# Reading a minibinder's interface with YbeY

The surface covered by this binder was a sheet of the target's strands, flanked by a helix on one side and an acidic loop on the other. The target was endoribonuclease YbeY from Legionellales, possibly a single domain of it, and the binder was a 69-residue minibinder that met it with two helices.

Target sequence: MLCGLLSSHHKMQCDTRLYRKLLRLMKAPTIDLLHHTSSVVGPTLSLLNDWINAACNIAEPITQSDPSINKTLTVVITHHDAMVELNHTFRQKDRSTNVLSFPDEPLPGEIPSSWGDVVFCHETIEIEAEDLQIPVMHHYAHLTVHGWLHLLGYDHENDKDASIMESLETKILHTLGIPNPY

Starting binder: QTAQEKEVFLEAMIRAIKRAIVQLEVRIAEARREGEDDEEDEEDEERLERLLEKLEKLKEKLAEVKKEQ

This is the structural model for those sequences.
Amino acid sequence: MLCGLLSSHHKMQCDTRLYRKLLRLMKAPTIDLLHHTSSVVGPTLSLLNDWINAACNIAEPITQSDPSINKTLTVVITHHDAMVELNHTFRQKDRSTNVLSFPDEPLPGEIPSSWGDVVFCHETIEIEAEDLQIPVMHHYAHLTVHGWLHLLGYDHENDKDASIMESLETKILHTLGIPNPY
Amino acid sequence: QTAQEKEVFLEAMIRAIKRAIVQLEVRIAEARREGEDDEEDEEDEERLERLLEKLEKLKEKLAEVKKEQ
């Protein structure tokens, strides 16, 4: 019995070790949720874990890292005034204003311990969810998955890469019962 | 990314992490006062250790950025 892409109608158990290497399924990160101010808004740690676990079951990193290593993901929820400082810097680089992703850049020889950081502006996300007429937590879920895929190395700088990334986002959100955002 | 842009980001992250550390220290102190030692308390202590390490790394990166100016 050939495993994976050459499947047949014959009921045969294949060696899952090779199959898993081809899929490159990854271990979910340990998530540290931070609030830049004392105001506790946005998704709970439990929701973030649900969303990231769903993403890790479907998407593999493009970057050359060992997906079995337990690494952290830092999620920061910030507000408009604090984000203005960040947006001034990063909007000029054609980055999203609702979410910013900062991949970790370890020093040469350092063992990577972090995927990096995802930073949300809560007020922008609320306004966008209202404009789109969707639940704010569905919008957060989409942006969380989006920011995570950026840390895994996906981008959307051309139509082909954007299509790949949007397809992954849609597939992941579907497993969470969240409608296609596109 | 300019040194100023990196400095603003690092300072924002450091502020967020310091806030989270204070909140965890309060939770851990409250749990110790109540005489409990359960799985949630162990997770808080592990998270505190991770945040302290990240804070130290961010402070080092901030110092490096300031020297480039």

At the outset, the binder's first helix ran from the target's helical residues E85 and T89 across V76 and L34 of the sheet. Its second helix presented basic side chains to the target's D32, D117, E110 and D104. Nothing here was measured: the structures were computed, and each effect on binding reflects a prediction model's judgement of the interface. Each variant was made from the running best and compared with it.

## The acidic loop

In terms of predicted binding, E60K was an improvement over the starting design. The glutamate, on the second helix, had made no lasting contact, whereas the lysine lay against the target's L107. Its long hydrocarbon stem probably suited the leucine, and removing a negative charge near an acidic loop may also have helped. This variant became the running best.

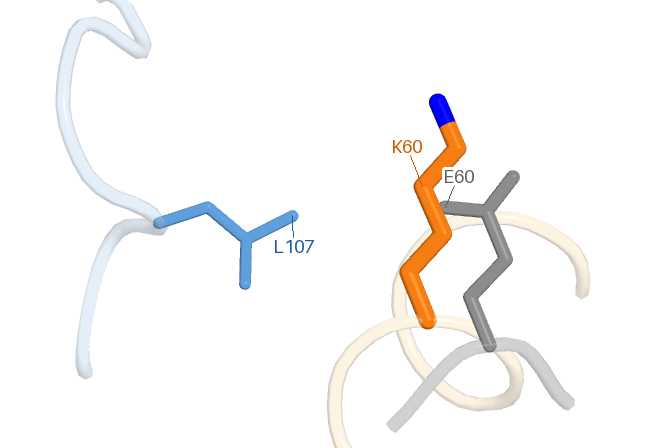
E60K beside target L107, with the old side chain gray, the new one orange and target residues blue, as in all the close-ups. In every panel, a dashed line is a polar contact in that particular model; only those that persist from model to model count as bonds in the text.

With the neighbouring swap K57R, modelled binding was about preserved. The lysine had formed a salt bridge with target E110 and a hydrogen bond to S113. Arginine kept the bridge and added one to D104, but gave up S113. Either long, positive side chain apparently served here, and K57 stayed.

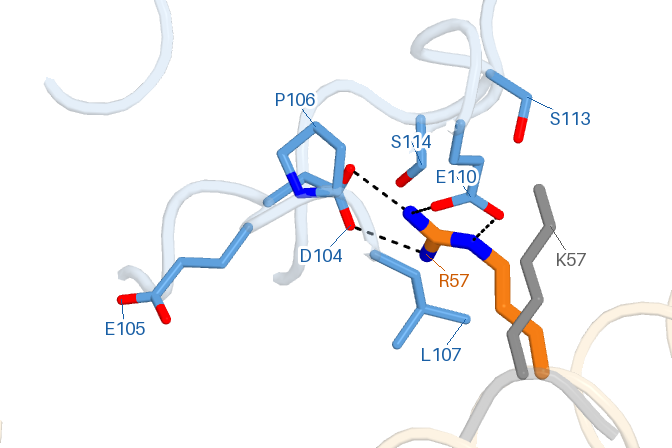
K57R near target D104, L107, E110 and S113.

## The face of the sheet

The variant carrying Q1M and A16V was predicted to bind more tightly than the running best. At the binder's N-terminus, glutamine had no persistent partner by this stage, while methionine settled against target F90 and F102. On the first helix, alanine 16 had touched only target H36, and valine reached L34 and V76 as well. Both swaps added nonpolar contact, so the credit could not be divided. Both were carried forward.

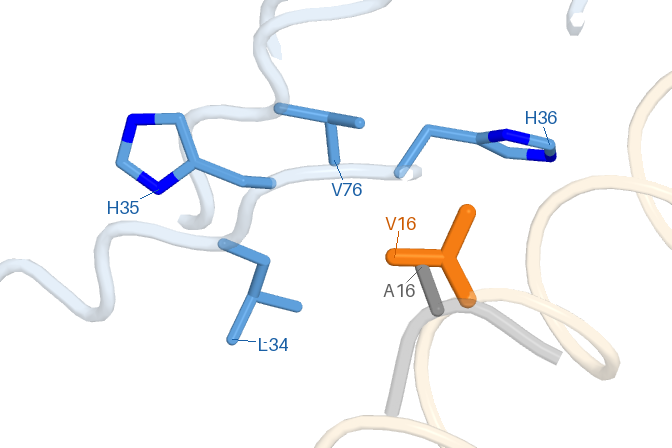
A16V among target L34, H36 and V76.

When the binder was modified through K54N, its predicted affinity fell sharply. From the second helix, the lysine had lain along target T74, hydrogen-bonded to it and formed a salt bridge with D117. With asparagine, the complex could no longer be modelled reliably. A short, neutral amide presumably lacked both the reach and the charge for this site, and K54 was retained.

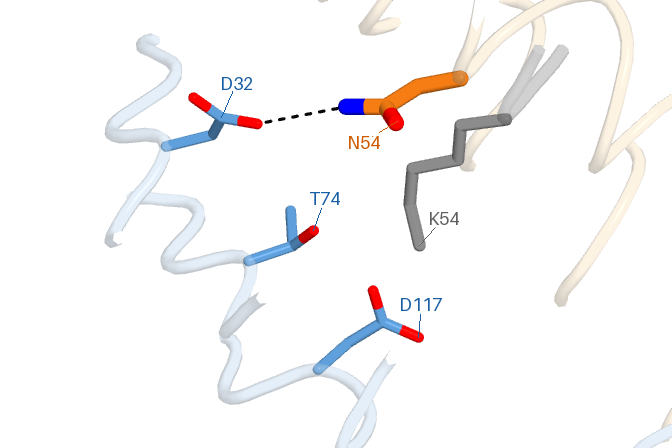
K54N near target D32, T74 and D117.

Under the V16L variant, the computed interaction was strongly disfavoured. Valine had fitted among target L34, H36 and V76, but leucine kept only H36, and binder V8 lost its contact with target E85. The longer side chain, branching farther from the backbone, seemed to fit poorly and displace the helix. The swap was discarded.

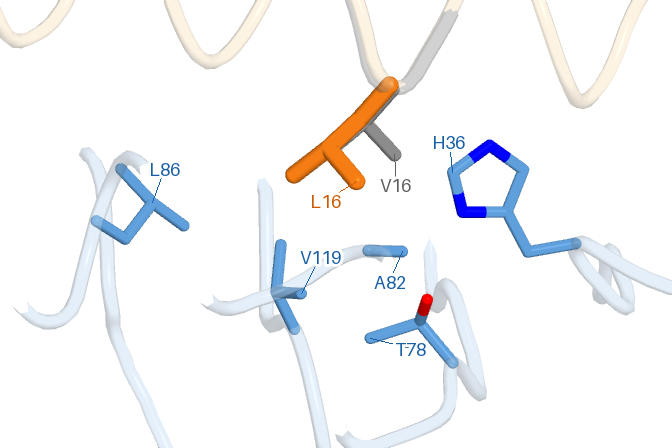
V16L, with the old binder laid onto the new pose, near target H36, T78, A82, L86 and V119.

## The rim of the interface

For predicted binding, R47K was a large improvement over the running best. Arginine, on the second helix, had made a salt bridge with target D32 and a hydrogen bond to the backbone of L33. Lysine kept the backbone bond and rested against D32 without the bridge. The slimmer side chain may have fitted more easily, but the contacts did not explain so large a gain. K47 was carried forward.

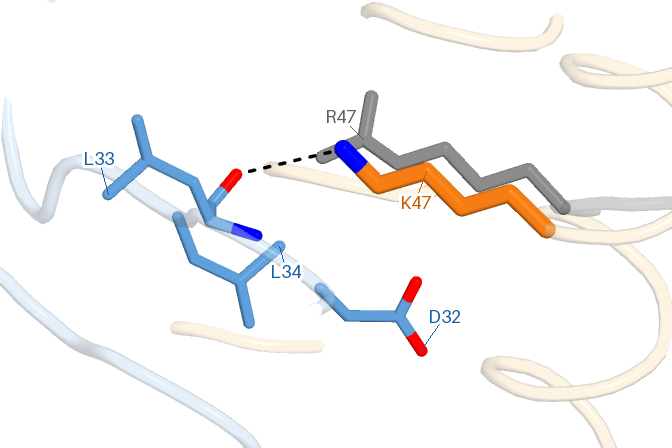
R47K beside target D32, L33 and L34.

With K61R, farther along that helix, modelled binding was diminished. The lysine had bridged to target D104, hydrogen-bonded to the backbone of E105 and leaned on L107. Arginine kept only the D104 bridge, while binder K57 lost its own bridge to that aspartate and several first-helix contacts shifted. The charge was unchanged, so lysine's fit against the loop probably mattered. K61 stayed.

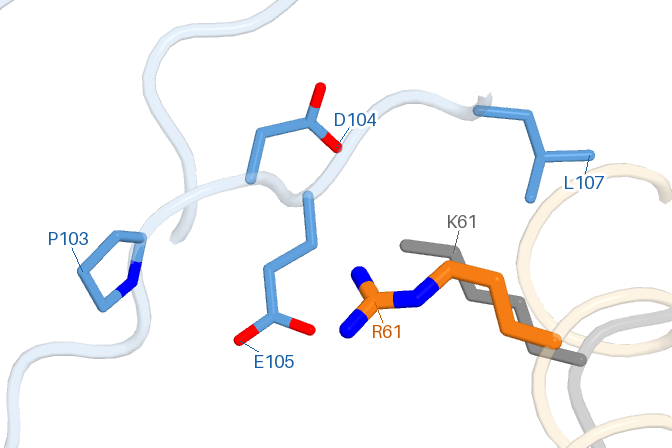
K61R near target D104, E105 and L107.

The variant combining E5Q, R19E and K47A was expected to bind less tightly than the running best. Glutamine 5, early in the first helix, only grazed target T89, where glutamate had also met F90 and formed a salt bridge with K93. At the far end of that helix, glutamate 19 still hydrogen-bonded to target H36 but lost the arginine's contacts with T37 and S38. Alanine 47 hardly reached target D32 and could not bond to the L33 backbone. Any of these losses could have contributed, and the variant was set aside.

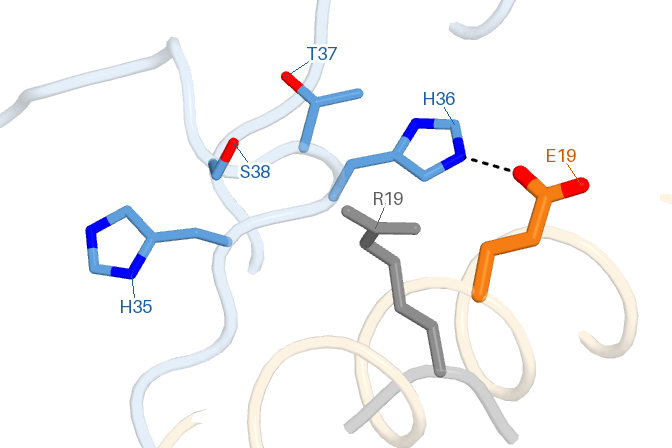
R19E beside target H36, T37 and S38.

Modified through K47E alone, the binder fell in predicted affinity. The lysine's contact with target D32 and its bond to the L33 backbone gave way to a carboxylate close to the aspartate. Repulsion between like charges, together with the missing hydrogen bond, was the likely cost. K47 remained.

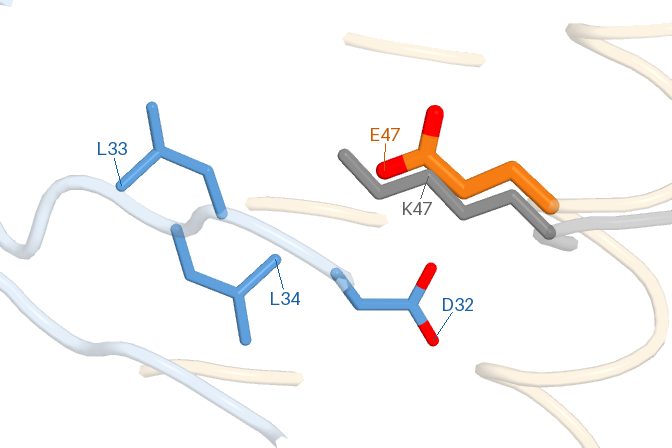
K47E near target D32, L33 and L34.

Under A20V, on the first helix, the modelled interaction was disfavoured. Alanine and valine both touched target L34, so the added bulk found no new partner. The contacts offered no clear cause, though valine may have crowded the site or suited the helix less well. A20 was kept.

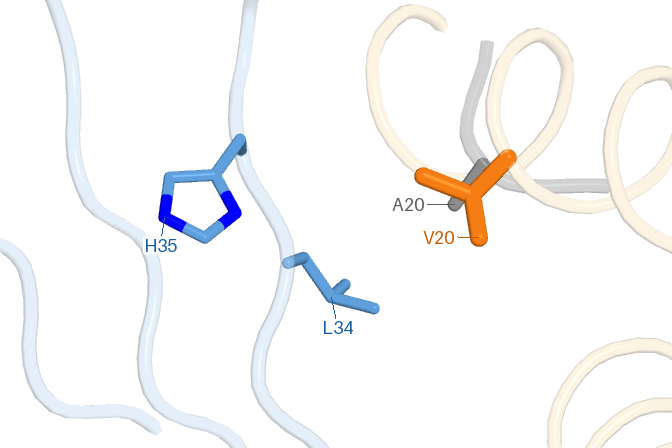
A20V beside target L34 and H35.

## Across the sheet and its flanks

In terms of predicted binding, A12V with K54F was a large step backward. Alanine 12, on the first helix, had only brushed target M83 and L86, while lysine 54 had engaged T74 and D117. The variant yielded no trustworthy bound structure. Losing the charge at 54 was the natural suspect, given K54N, but a contribution from A12V could not be excluded. Neither swap was kept.

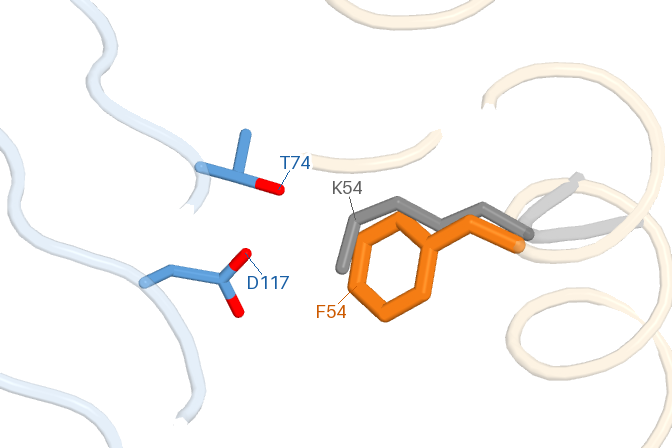
K54F, with the variant laid onto the earlier design's pose, near target T74 and D117.

With K57T, computed binding was greatly diminished. In the running best, this lysine bridged to both D104 and E110 of the target and lay against L107. Threonine held no lasting contact. Since arginine had been tolerated, the position appeared to need length and positive charge to reach the loop. K57 stayed.

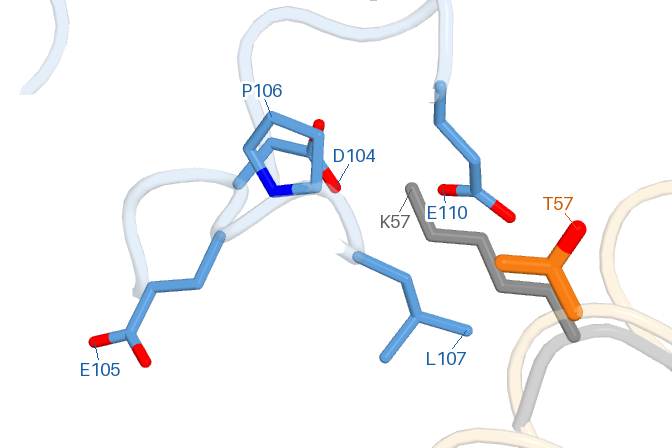
K57T near target D104, L107 and E110.

The variant carrying E5Q, A12F and L58Y was predicted to bind more tightly than the running best. Where alanine 12 had scarcely met the target, phenylalanine nestled among H36, V76, T78, L86 and V119, apparently filling a largely nonpolar hollow. On the second helix, leucine 58 had lacked a regular partner, whereas tyrosine hydrogen-bonded to target D117. Glutamine 5 kept target T89 and F90 but gave up the K93 salt bridge. The ring at 12 made the most conspicuous new contacts, yet no variant tested it alone. All three swaps were carried forward.

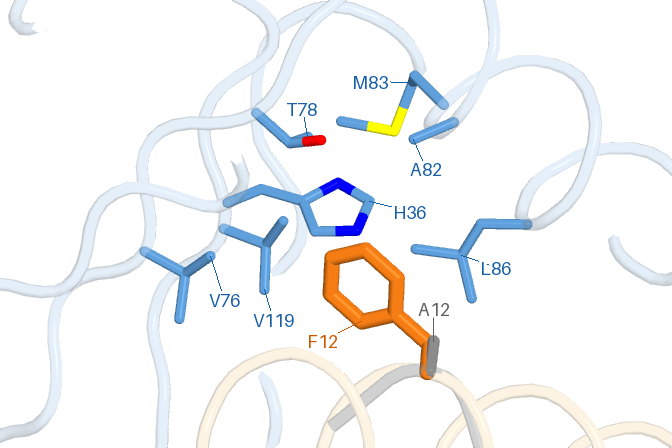
A12F among target H36, V76, T78, L86 and V119.

When the binder was modified through Q4T and K54R, its predicted affinity held roughly steady. Threonine 4, on the first helix, only skimmed target T89, against which glutamine had rested. Arginine 54 lost target T74 but kept the D117 salt bridge, adding one to D104 and a hydrogen bond to S114. This fitted the idea that position 54 needed a long, positive side chain. The running best was unchanged.

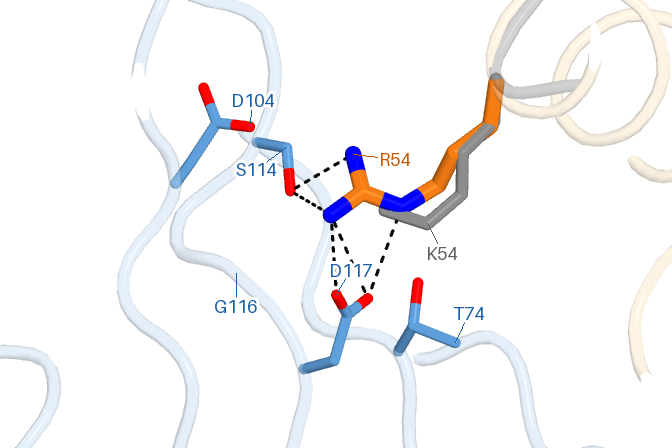
K54R near target T74, D104, S114 and D117.

Under the variant with R19I and K47S, the modelled interaction was essentially unaffected. Isoleucine 19 replaced a hydrogen bond to the backbone of target H36 with nonpolar contact against that residue. Serine 47 lost the bond to the L33 backbone but made one to target D32. Positive charge thus seemed dispensable at both positions, at least in this combination, provided other contacts stood in. Neither swap was adopted.

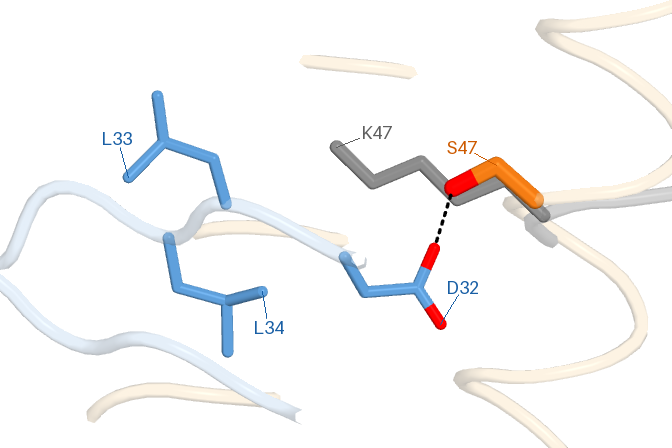
K47S beside target D32, L33 and L34.

## What the target's surface asked for

The best design overall carried Q1M, E5Q, A12F, A16V, R47K, L58Y and E60K. It was predicted to bind far better than the start, and its interface was modelled with confidence.

Final binder: MTAQQKEVFLEFMIRVIKRAIVQLEVRIAEARREGEDDEEDEEDEEKLERLLEKLEKYKKKLAEVKKEQ

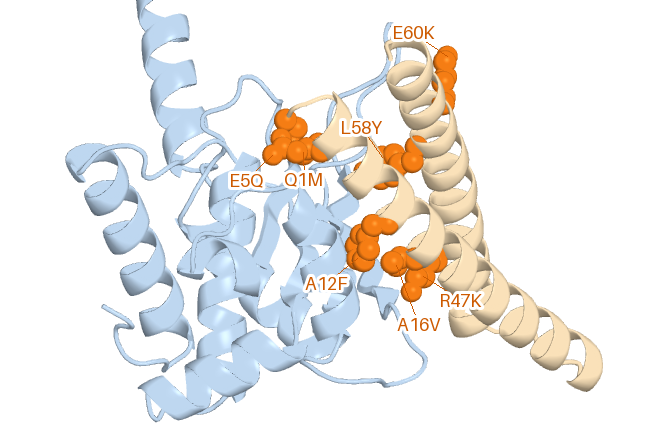
The whole final complex, with the target pale blue, the binder pale orange and side chains that differ from the start as orange spheres.

On the binder's first helix, the predictions favoured nonpolar side chains matched to the space available: valine at 16 against target L34, H36 and V76, and a small alanine at 20. Phenylalanine at 12 and the N-terminal methionine also belonged to favoured variants, though neither was tested alone. Binder F9 and M13, never varied, covered target F102, V76 and D117.

On the second helix, the predictions favoured long, positive side chains at 54, facing target D117, and at 57, facing D104 and E110. Lysine was preferred to glutamate at 60 and to arginine at 61, both beside target L107. Tyrosine 58 offered a further bond to D117, with its own benefit unresolved. At 47, the favoured variants donated a hydrogen bond near target D32 and L33, with lysine well ahead of arginine and serine tolerated alongside R19I.

The changes to avoid, by these predictions, were short or uncharged side chains at 54 and 57, an acid at 47, leucine at 16, valine at 20, and the assumption that arginine can always stand in for lysine.